Designing a minibinder against a bacterial nuclear transport factor 2 family protein

The target is a bacterial protein of the nuclear transport factor 2 family. Its binding site spans helices, loops and part of a strand, with an aromatic and nonpolar patch among charged side chains.

Target sequence: MSIQKMKEMFREMVISKNAALIPYYYHQEFLLYTNEQVTNYDEFLRSHQKYYATDIQYNVAYDEEAWVEQGNKLAGRVFITTSTKDTPPQKIEVILIAHYREDKLYRLWELTYPDWSKLPAFKE

Starting binder, 68 residues: SRPMTPAEREQERAIRENARLADIARRKIRRLEEEGDEAAVEEVKRGVRTLLKTKEGRKELAELLRRL

Computed backbone of the complex, before any changes:
Amino acid sequence: MSIQKMKEMFREMVISKNAALIPYYYHQEFLLYTNEQVTNYDEFLRSHQKYYATDIQYNVAYDEEAWVEQGNKLAGRVFITTSTKDTPPQKIEVILIAHYREDKLYRLWELTYPDWSKLPAFKE
Amino acid sequence: SRPMTPAEREQERAIRENARLADIARRKIRRLEEEGDEAAVEEVKRGVRTLLKTKEGRKELAELLRRL
């Protein structure tokens, strides 16, 4: 089921900070649309290798009532909490729409509140 | 385009090998699920989660996938 597959990805890749799993979960033609940015597979992989090498820690919680799934498409509302040694936890609300192809994430549209790219933990 | 450093070339090889192994593992998992072999399914999933980070791990995963 697509919802369980997405939860597995959040557990095994994001929380564990394991960018080696990107080829397992993401289609090679993947496009991410988030906060007015479009990111392809290679850019996505490189950015996650970068951030997963920092001290940012991730946790994920789900709004179980918000899941909608039909075929290879799903929508959901998730909460990602980020923290570092030097910053208190920051909760990020994510509204997402995902399309799967060949059992991998093919397209992902996200709106985040706040905009994750402006958080201090993601500064260079 | 400019030439890659040795480190960049190794990273590219690892990315390609991870993608290859991931595809093999996914097909293997589907076959094992159809056969009802839940223990083997979990063994392959554990291998994917733990063995893709290093060259030695990728060799070990490849051996597991051949065996099952």
């Amino acid at each position: 089921m697509s919802i369980q597959k997405m939860k597995e990805m959040f557990r095994e890749m994001v929380i564990s900070k394991n960018a080696a799993l990107i080829p397992y979960y993401y289609h090679q033609e993947f496009l991410l649309y988030t906060n007015e940015q479009v990111t392809n597979y290679d850019e996505f992989l490189r950015s996650h290798q970068k951030y997963y090498a920092t001290d940012i820690q991730y946790n994920v919680a789900y709004d179980e009532e918000a899941w909608v799934e039909q075929g290879n498409k799903l929508a959901g509302r998730v909460f990602i909490t980020t923290s570092t040694k030097d910053t208190p936890p920051q909760k990020i609300e994510v509204i997402l729409i995902a399309h799967y192809r060949e059992d991998k994430l093919y397209r992902l549209w996200e709106l985040t509140y706040p905009d994750w790219s402006k958080l201090p933990a993601f500064k260079e | 385009s400019r030439p890659m450093t040795p480190a960049e070339r190794e990273q590219e090889r690892a990315i390609r090998e991870n993608a290859r192994l991931a595809d093999i593992a996914r097909r293997k998992i589907r076959r094992l699920e159809e056969e009802g072999d839940e223990a083997a399914v979990e063994e392959v999933k554990r291998g994917v989660r733990t063995l893709l980070k290093t060259k030695e791990g990728r060799k070990e995963l490849a051996e597991l996938l051949r065996r099952l």

Binder A22, R26 and V48 initially gather around target Y24. The binder's first helix also reaches target L45, Q49, D103 and K104, while its second meets target E12, N18 and A20.

All structures here are computed, and their effects on binding are predicted rather than measured. Each step makes replacements in the parent, meaning the best design so far, and is compared with it.

1. What does Q11A do in the binder's first helix? Result: Predicted binding is essentially unchanged. Glutamine hydrogen-bonds to target Q49, which alanine's side chain cannot do. That bond seems to count for little, although the variant's placement is uncertain. The parent stays.

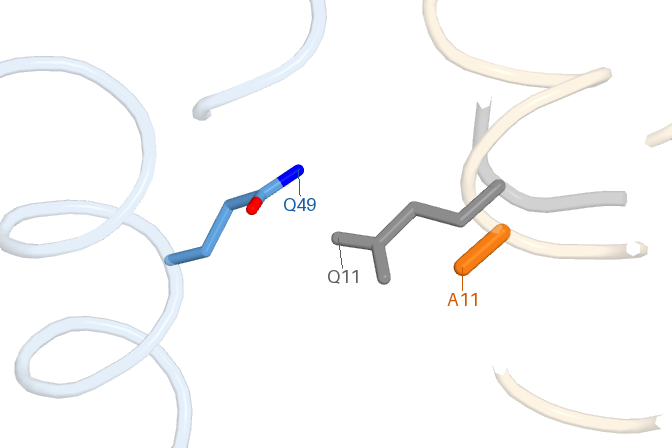
Q11A beside target Q49, with the old side chain gray, the new one orange and target residues blue. These views use one predicted model apiece and draw its polar contacts as dashes; the description keeps to bonds found in a majority of the models.

2. Does P3E, which puts a charge in a binder loop, make a difference? Result: The replacement is predicted to be neutral and is not kept. Neither proline nor glutamate makes lasting contact with the target, which probably explains the indifference.

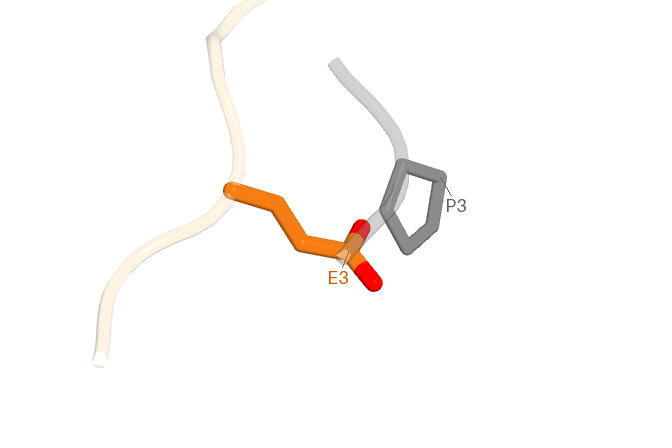
P3E, with the old binder laid onto the new pose.

3. What if D23L trades an acid in the first helix for a hydrophobic side chain? Result: It is predicted to impair binding and is dropped. Aspartate forms a salt bridge with target K104. The variant cannot be placed reliably, but leucine offers that lysine no opposite charge, a likely cost.

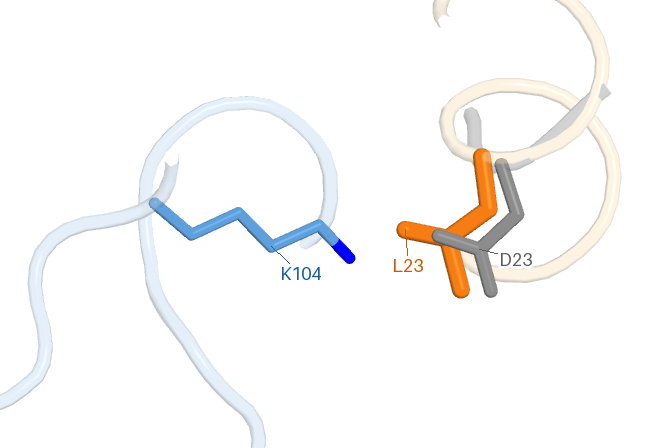
D23L on the parent's pose, with target K104.

4. How does I15D+R46E, adding an acid to each helix, fare? Result: The pair gives a predicted loss, so the parent stands. Binder I15 rests against target L45, while binder R46 has no consistent partner on the target. With two replacements and no dependable model of the complex, we cannot assign blame from this step alone.

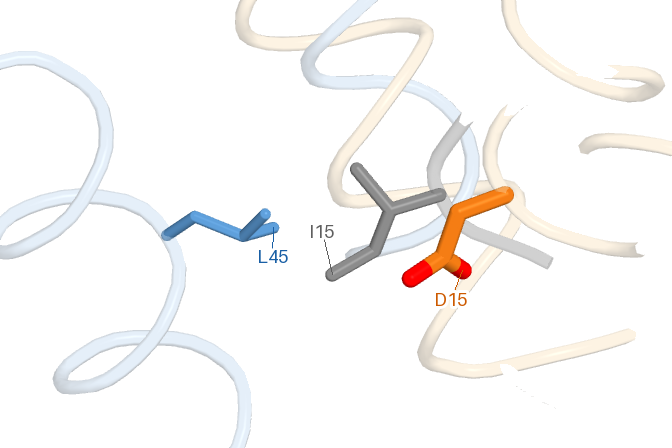
I15D on the parent's pose, with target L45.

5. What follows from R49G+K53L, in the second helix and a nearby loop? Result: Binding is predicted to weaken, and neither is kept. Binder R49 lies against target E12 in a salt bridge and makes a backbone hydrogen bond to target N18, which binder K53 also touches. The new arrangement is unclear. Glycine removes the charge pair and may loosen the helix, but leucine could contribute too.

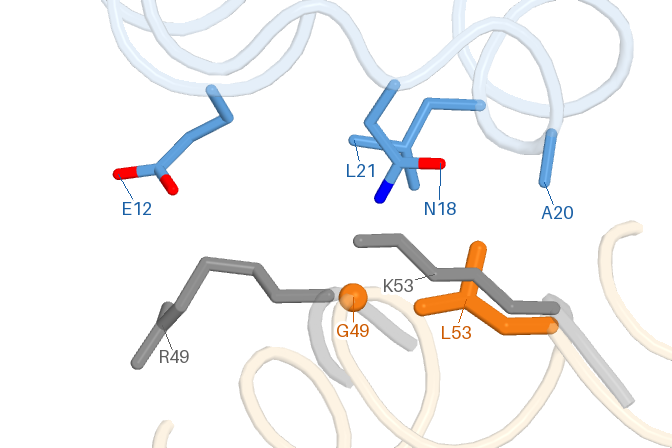
R49G+K53L on the parent's pose, with target E12, N18, A20 and L21.

6. And K53Q on its own? Result: Predicted binding holds level, and the parent stays. Glutamine hydrogen-bonds to target N18, where lysine simply rested against it, while binder Q11 loses its hydrogen bond to target Q49. These changes may cancel, or both may be minor.

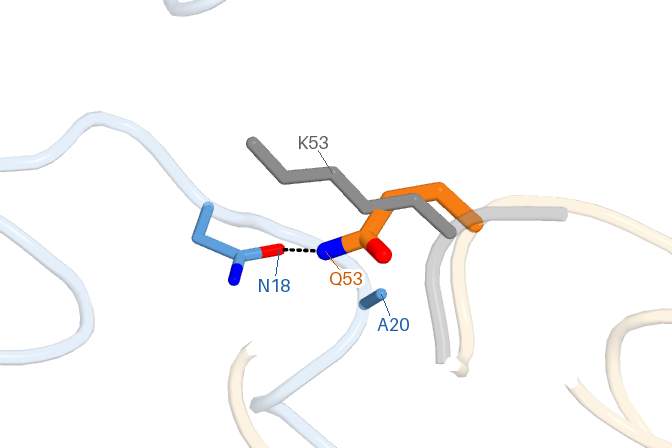
K53Q with target N18 and A20.

7. How does D23I, placing a beta-branched side chain in the first helix, compare with the parent? Result: It brings a predicted loss and is set aside. Like leucine, isoleucine cannot form the salt bridge to target K104, and the binding geometry becomes uncertain. Together, the two variants suggest that this position prefers an acid to a hydrocarbon.

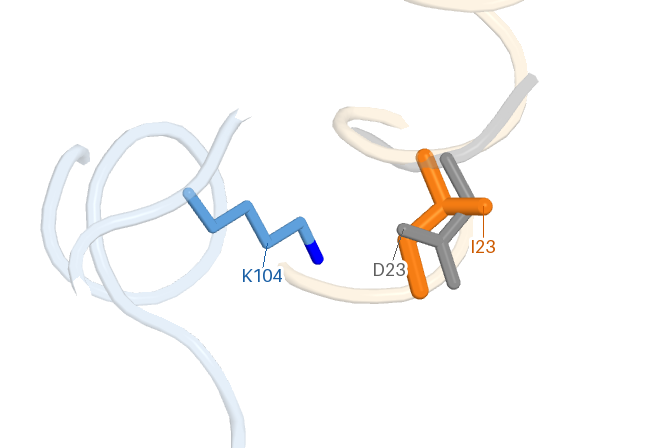
D23I on the parent's pose, with target K104.

8. What happens when A19M lengthens a side chain in the first helix? Result: Methionine is predicted to impair binding, so alanine remains. Alanine only grazes target P23. A long, flexible side chain may fit awkwardly here, but there are no trustworthy new contacts to show why.

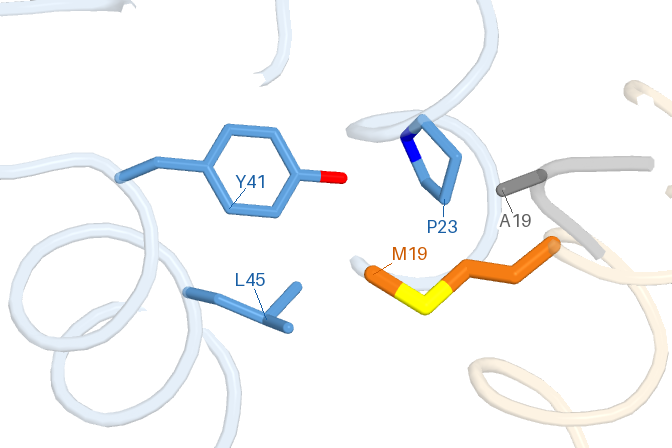
A19M with target P23, Y41 and L45.

9. What about R30L, which removes a positive charge from the first helix? Result: This is a predicted loss, and the parent is retained. Arginine pairs with target D103, whereas the leucine variant has no well-defined placement. Leaving that acid with one less positive partner is a plausible cause.

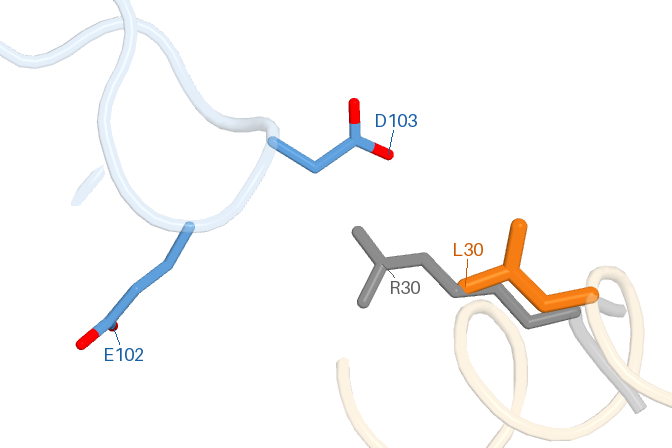
R30L with target E102 and D103.

10. What does I15D do alone? Result: It gives a large predicted gain and enters the parent. Aspartate keeps isoleucine's contact with target L45, adding a salt bridge to target R46 and a hydrogen bond to target Q49. Binder Q11 now leans on that glutamine instead of hydrogen-bonding to it. A position that looked hydrophobic apparently benefits from serving its polar neighbours. Step 4 used the same parent, so its loss points to R46E, at least in that combination.

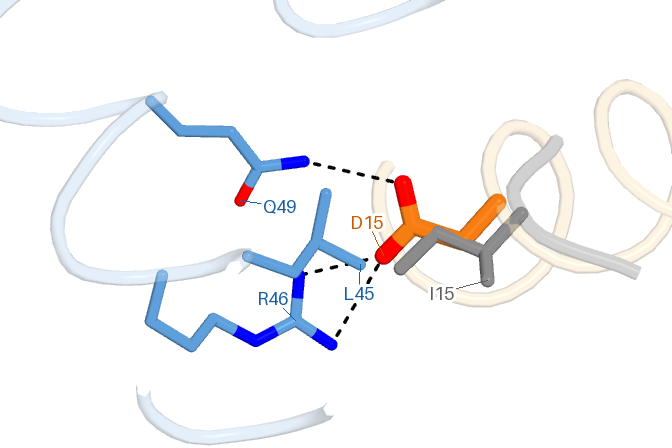
I15D with target L45, R46 and Q49.

11. How does the interface respond to two aromatic rings, R26Y+L52W? Result: Predicted binding falls sharply, and both are discarded. Binder R26 lies against target Y24, D103 and K104, hydrogen-bonds to the backbone of target E102 and D103, and pairs with the latter's charge. Binder L52 touches target A20. No reliable pose emerges. Tyrosine may disrupt the polar network, tryptophan may crowd its site, or both.

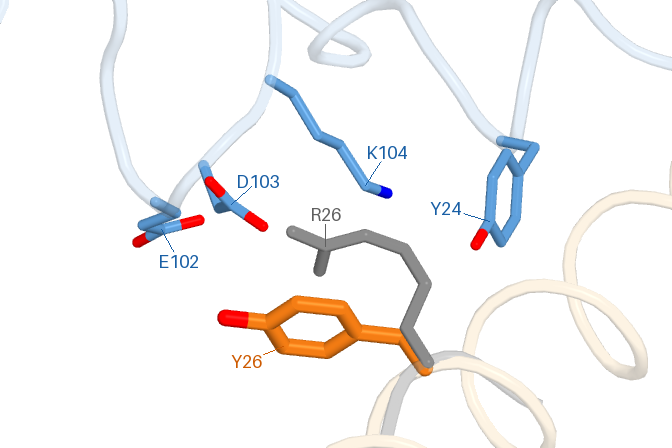
R26Y on the parent's pose, with target Y24, E102, D103 and K104.

12. What comes of enlarging two first-helix residues with D15W+A22L? Result: A large predicted loss leaves the parent in place. Binder D15 engages target L45, R46 and Q49, and binder A22 sits against target P23 and Y24. The variant's contacts are uncertain, but tryptophan gives up the salt bridge and leucine may overfill alanine's space. Their effects cannot be separated.

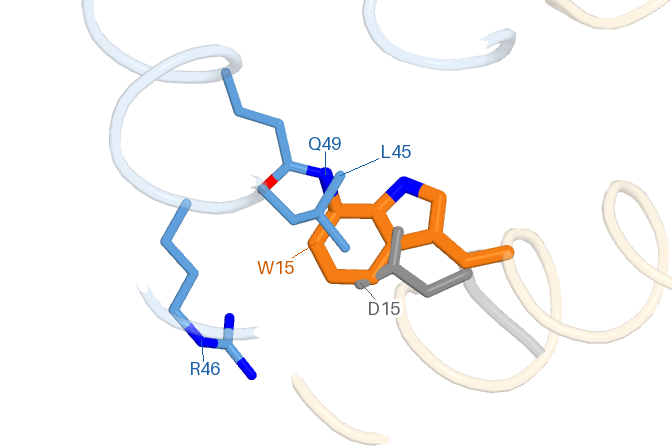
D15W with target L45, R46 and Q49.

13. Where does A19L leave us? Result: Predicted binding is about the same, and alanine stays. Leucine turns a glancing touch on target P23 into packing against target P23 and Q28, so added contact need not mean a gain. Because leucine is tolerated, size alone seems not to explain methionine's loss.

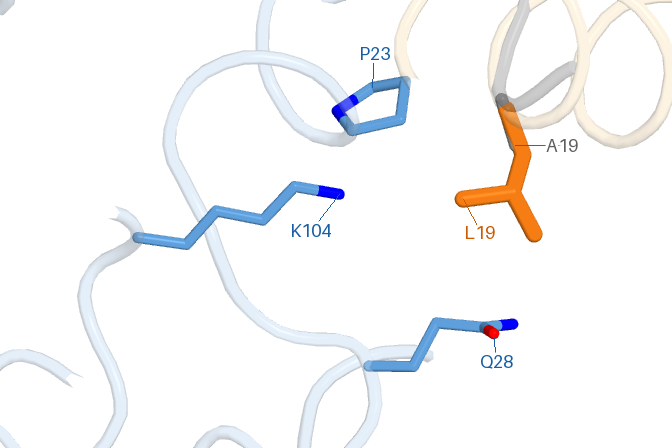
A19L with target P23, Q28 and K104.

14. What if L51G removes a side chain from the second helix? Result: It is predicted to improve binding and is carried forward. Neither residue touches the target consistently. Elsewhere, binder R26 no longer holds its charge close to target K104, which might ease repulsion, but the contacts at the replaced position do not explain the gain.

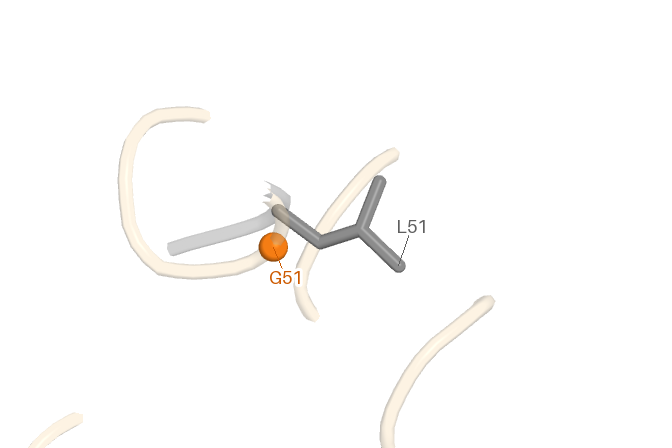
The L51G replacement in the binder.

15. What is the effect of I29V+R49M, one replacement in each helix? Result: The pair earns a predicted gain, and both join the parent. Valine largely withdraws from target Y24, which isoleucine touched. Methionine gives up arginine's salt bridge to target E12 but still lies against it, keeps the backbone hydrogen bond to target N18, and also reaches target E8, L21 and Y24. Binder A25 settles against target Y24, and the salt bridge to target D103 passes from binder R26 to R30. Broader packing may outweigh the lost charge pair, though neither replacement is tested alone.

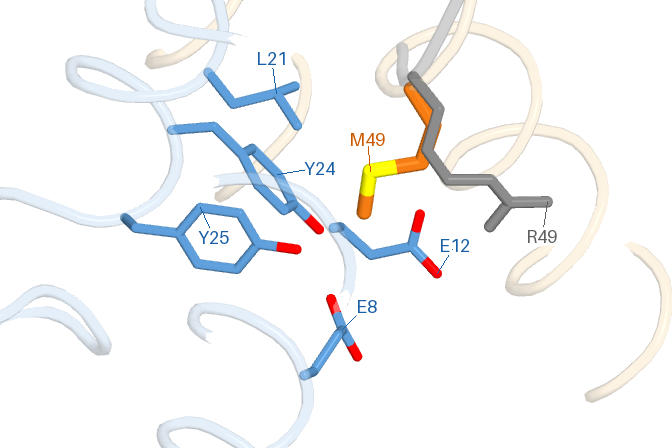
R49M with target E8, E12, L21, Y24 and Y25.

16. How does K45H+V48R, shifting a positive charge along the second helix, turn out? Result: It is predicted to impair binding severely and is rejected. Binder K45 forms a salt bridge with target E8, and binder V48 rests on target Y24. The variant has no clear docking arrangement. Mostly neutral histidine would weaken the charge pair, and arginine puts a long, charged group at a compact nonpolar contact. Either could be responsible.

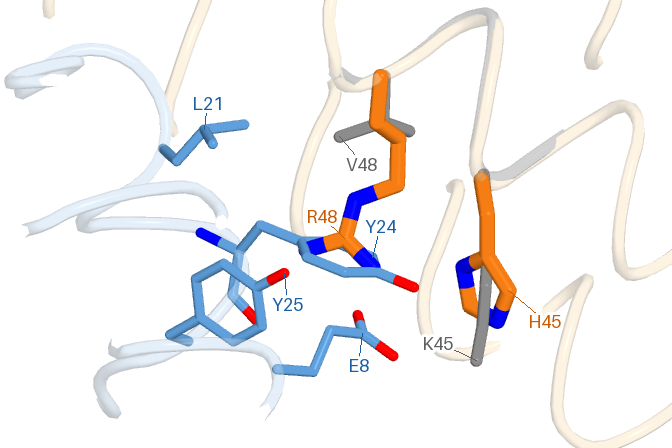
K45H+V48R on the parent's pose, with target E8, L21, Y24 and Y25.

17. What do two chemically conservative binder replacements, N18Q+R26K, bring? Result: The predicted loss is large, and the parent stands. Binder N18 only brushes target A20 and P23. Binder R26 hydrogen-bonds to target Y24, including its backbone, and lies against target Y24, D103 and K104. Lysine keeps the charge but lacks arginine's flat array of hydrogen-bond donors. That is a plausible cause, though the new pose is unresolved and glutamine may share the blame.

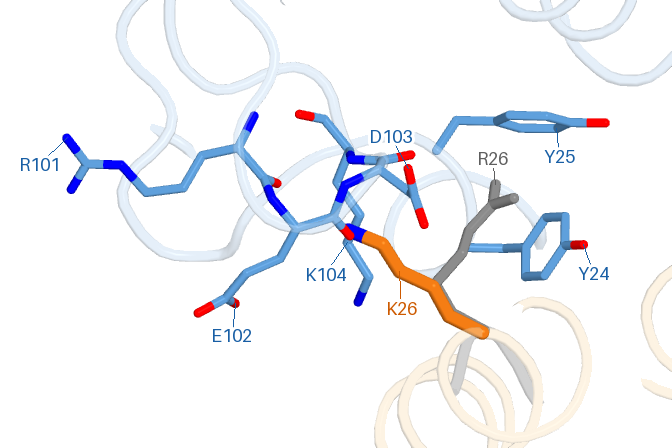
R26K on the parent's pose, with target Y24, Y25, R101, E102, D103 and K104.

The best design overall is I15D+I29V+R49M+L51G. Its interface is modelled with confidence, and it is predicted to bind far better than the start.

Final sequence: SRPMTPAEREQERADRENARLADIARRKVRRLEEEGDEAAVEEVKRGVMTGLKTKEGRKELAELLRRL

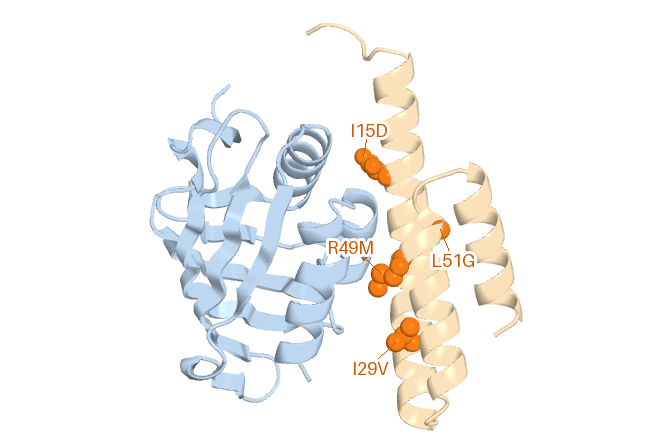
The final complex, with the target pale blue, the binder pale orange and side chains that differ from the start as orange spheres.

So what does this target want from a binder? The predictions favor nonpolar packing around target Y24, supplied by small binder residues A22, A25 and V48 and the longer M49, with binder L52 against target A20. They also favor keeping binder R26, which both packs and hydrogen-bonds at that tyrosine.

Around this centre, they favor complementary charges. The clearest case is binder D15, facing target R46 and Q49. Binder R30 pairs with target D103 and binder K45 with target E8, although the latter pairing is never tested alone. Glycine is favored at binder position 51 for reasons that remain unclear.

The predictions argue against leucine or isoleucine at binder position 23, leucine at 30 and methionine at 19. With less certainty, because the evidence comes from paired replacements, they also discourage replacing binder R26, putting glutamate at binder position 46 or glycine at 49, and adding bulk at 15, 22, 48 or 52.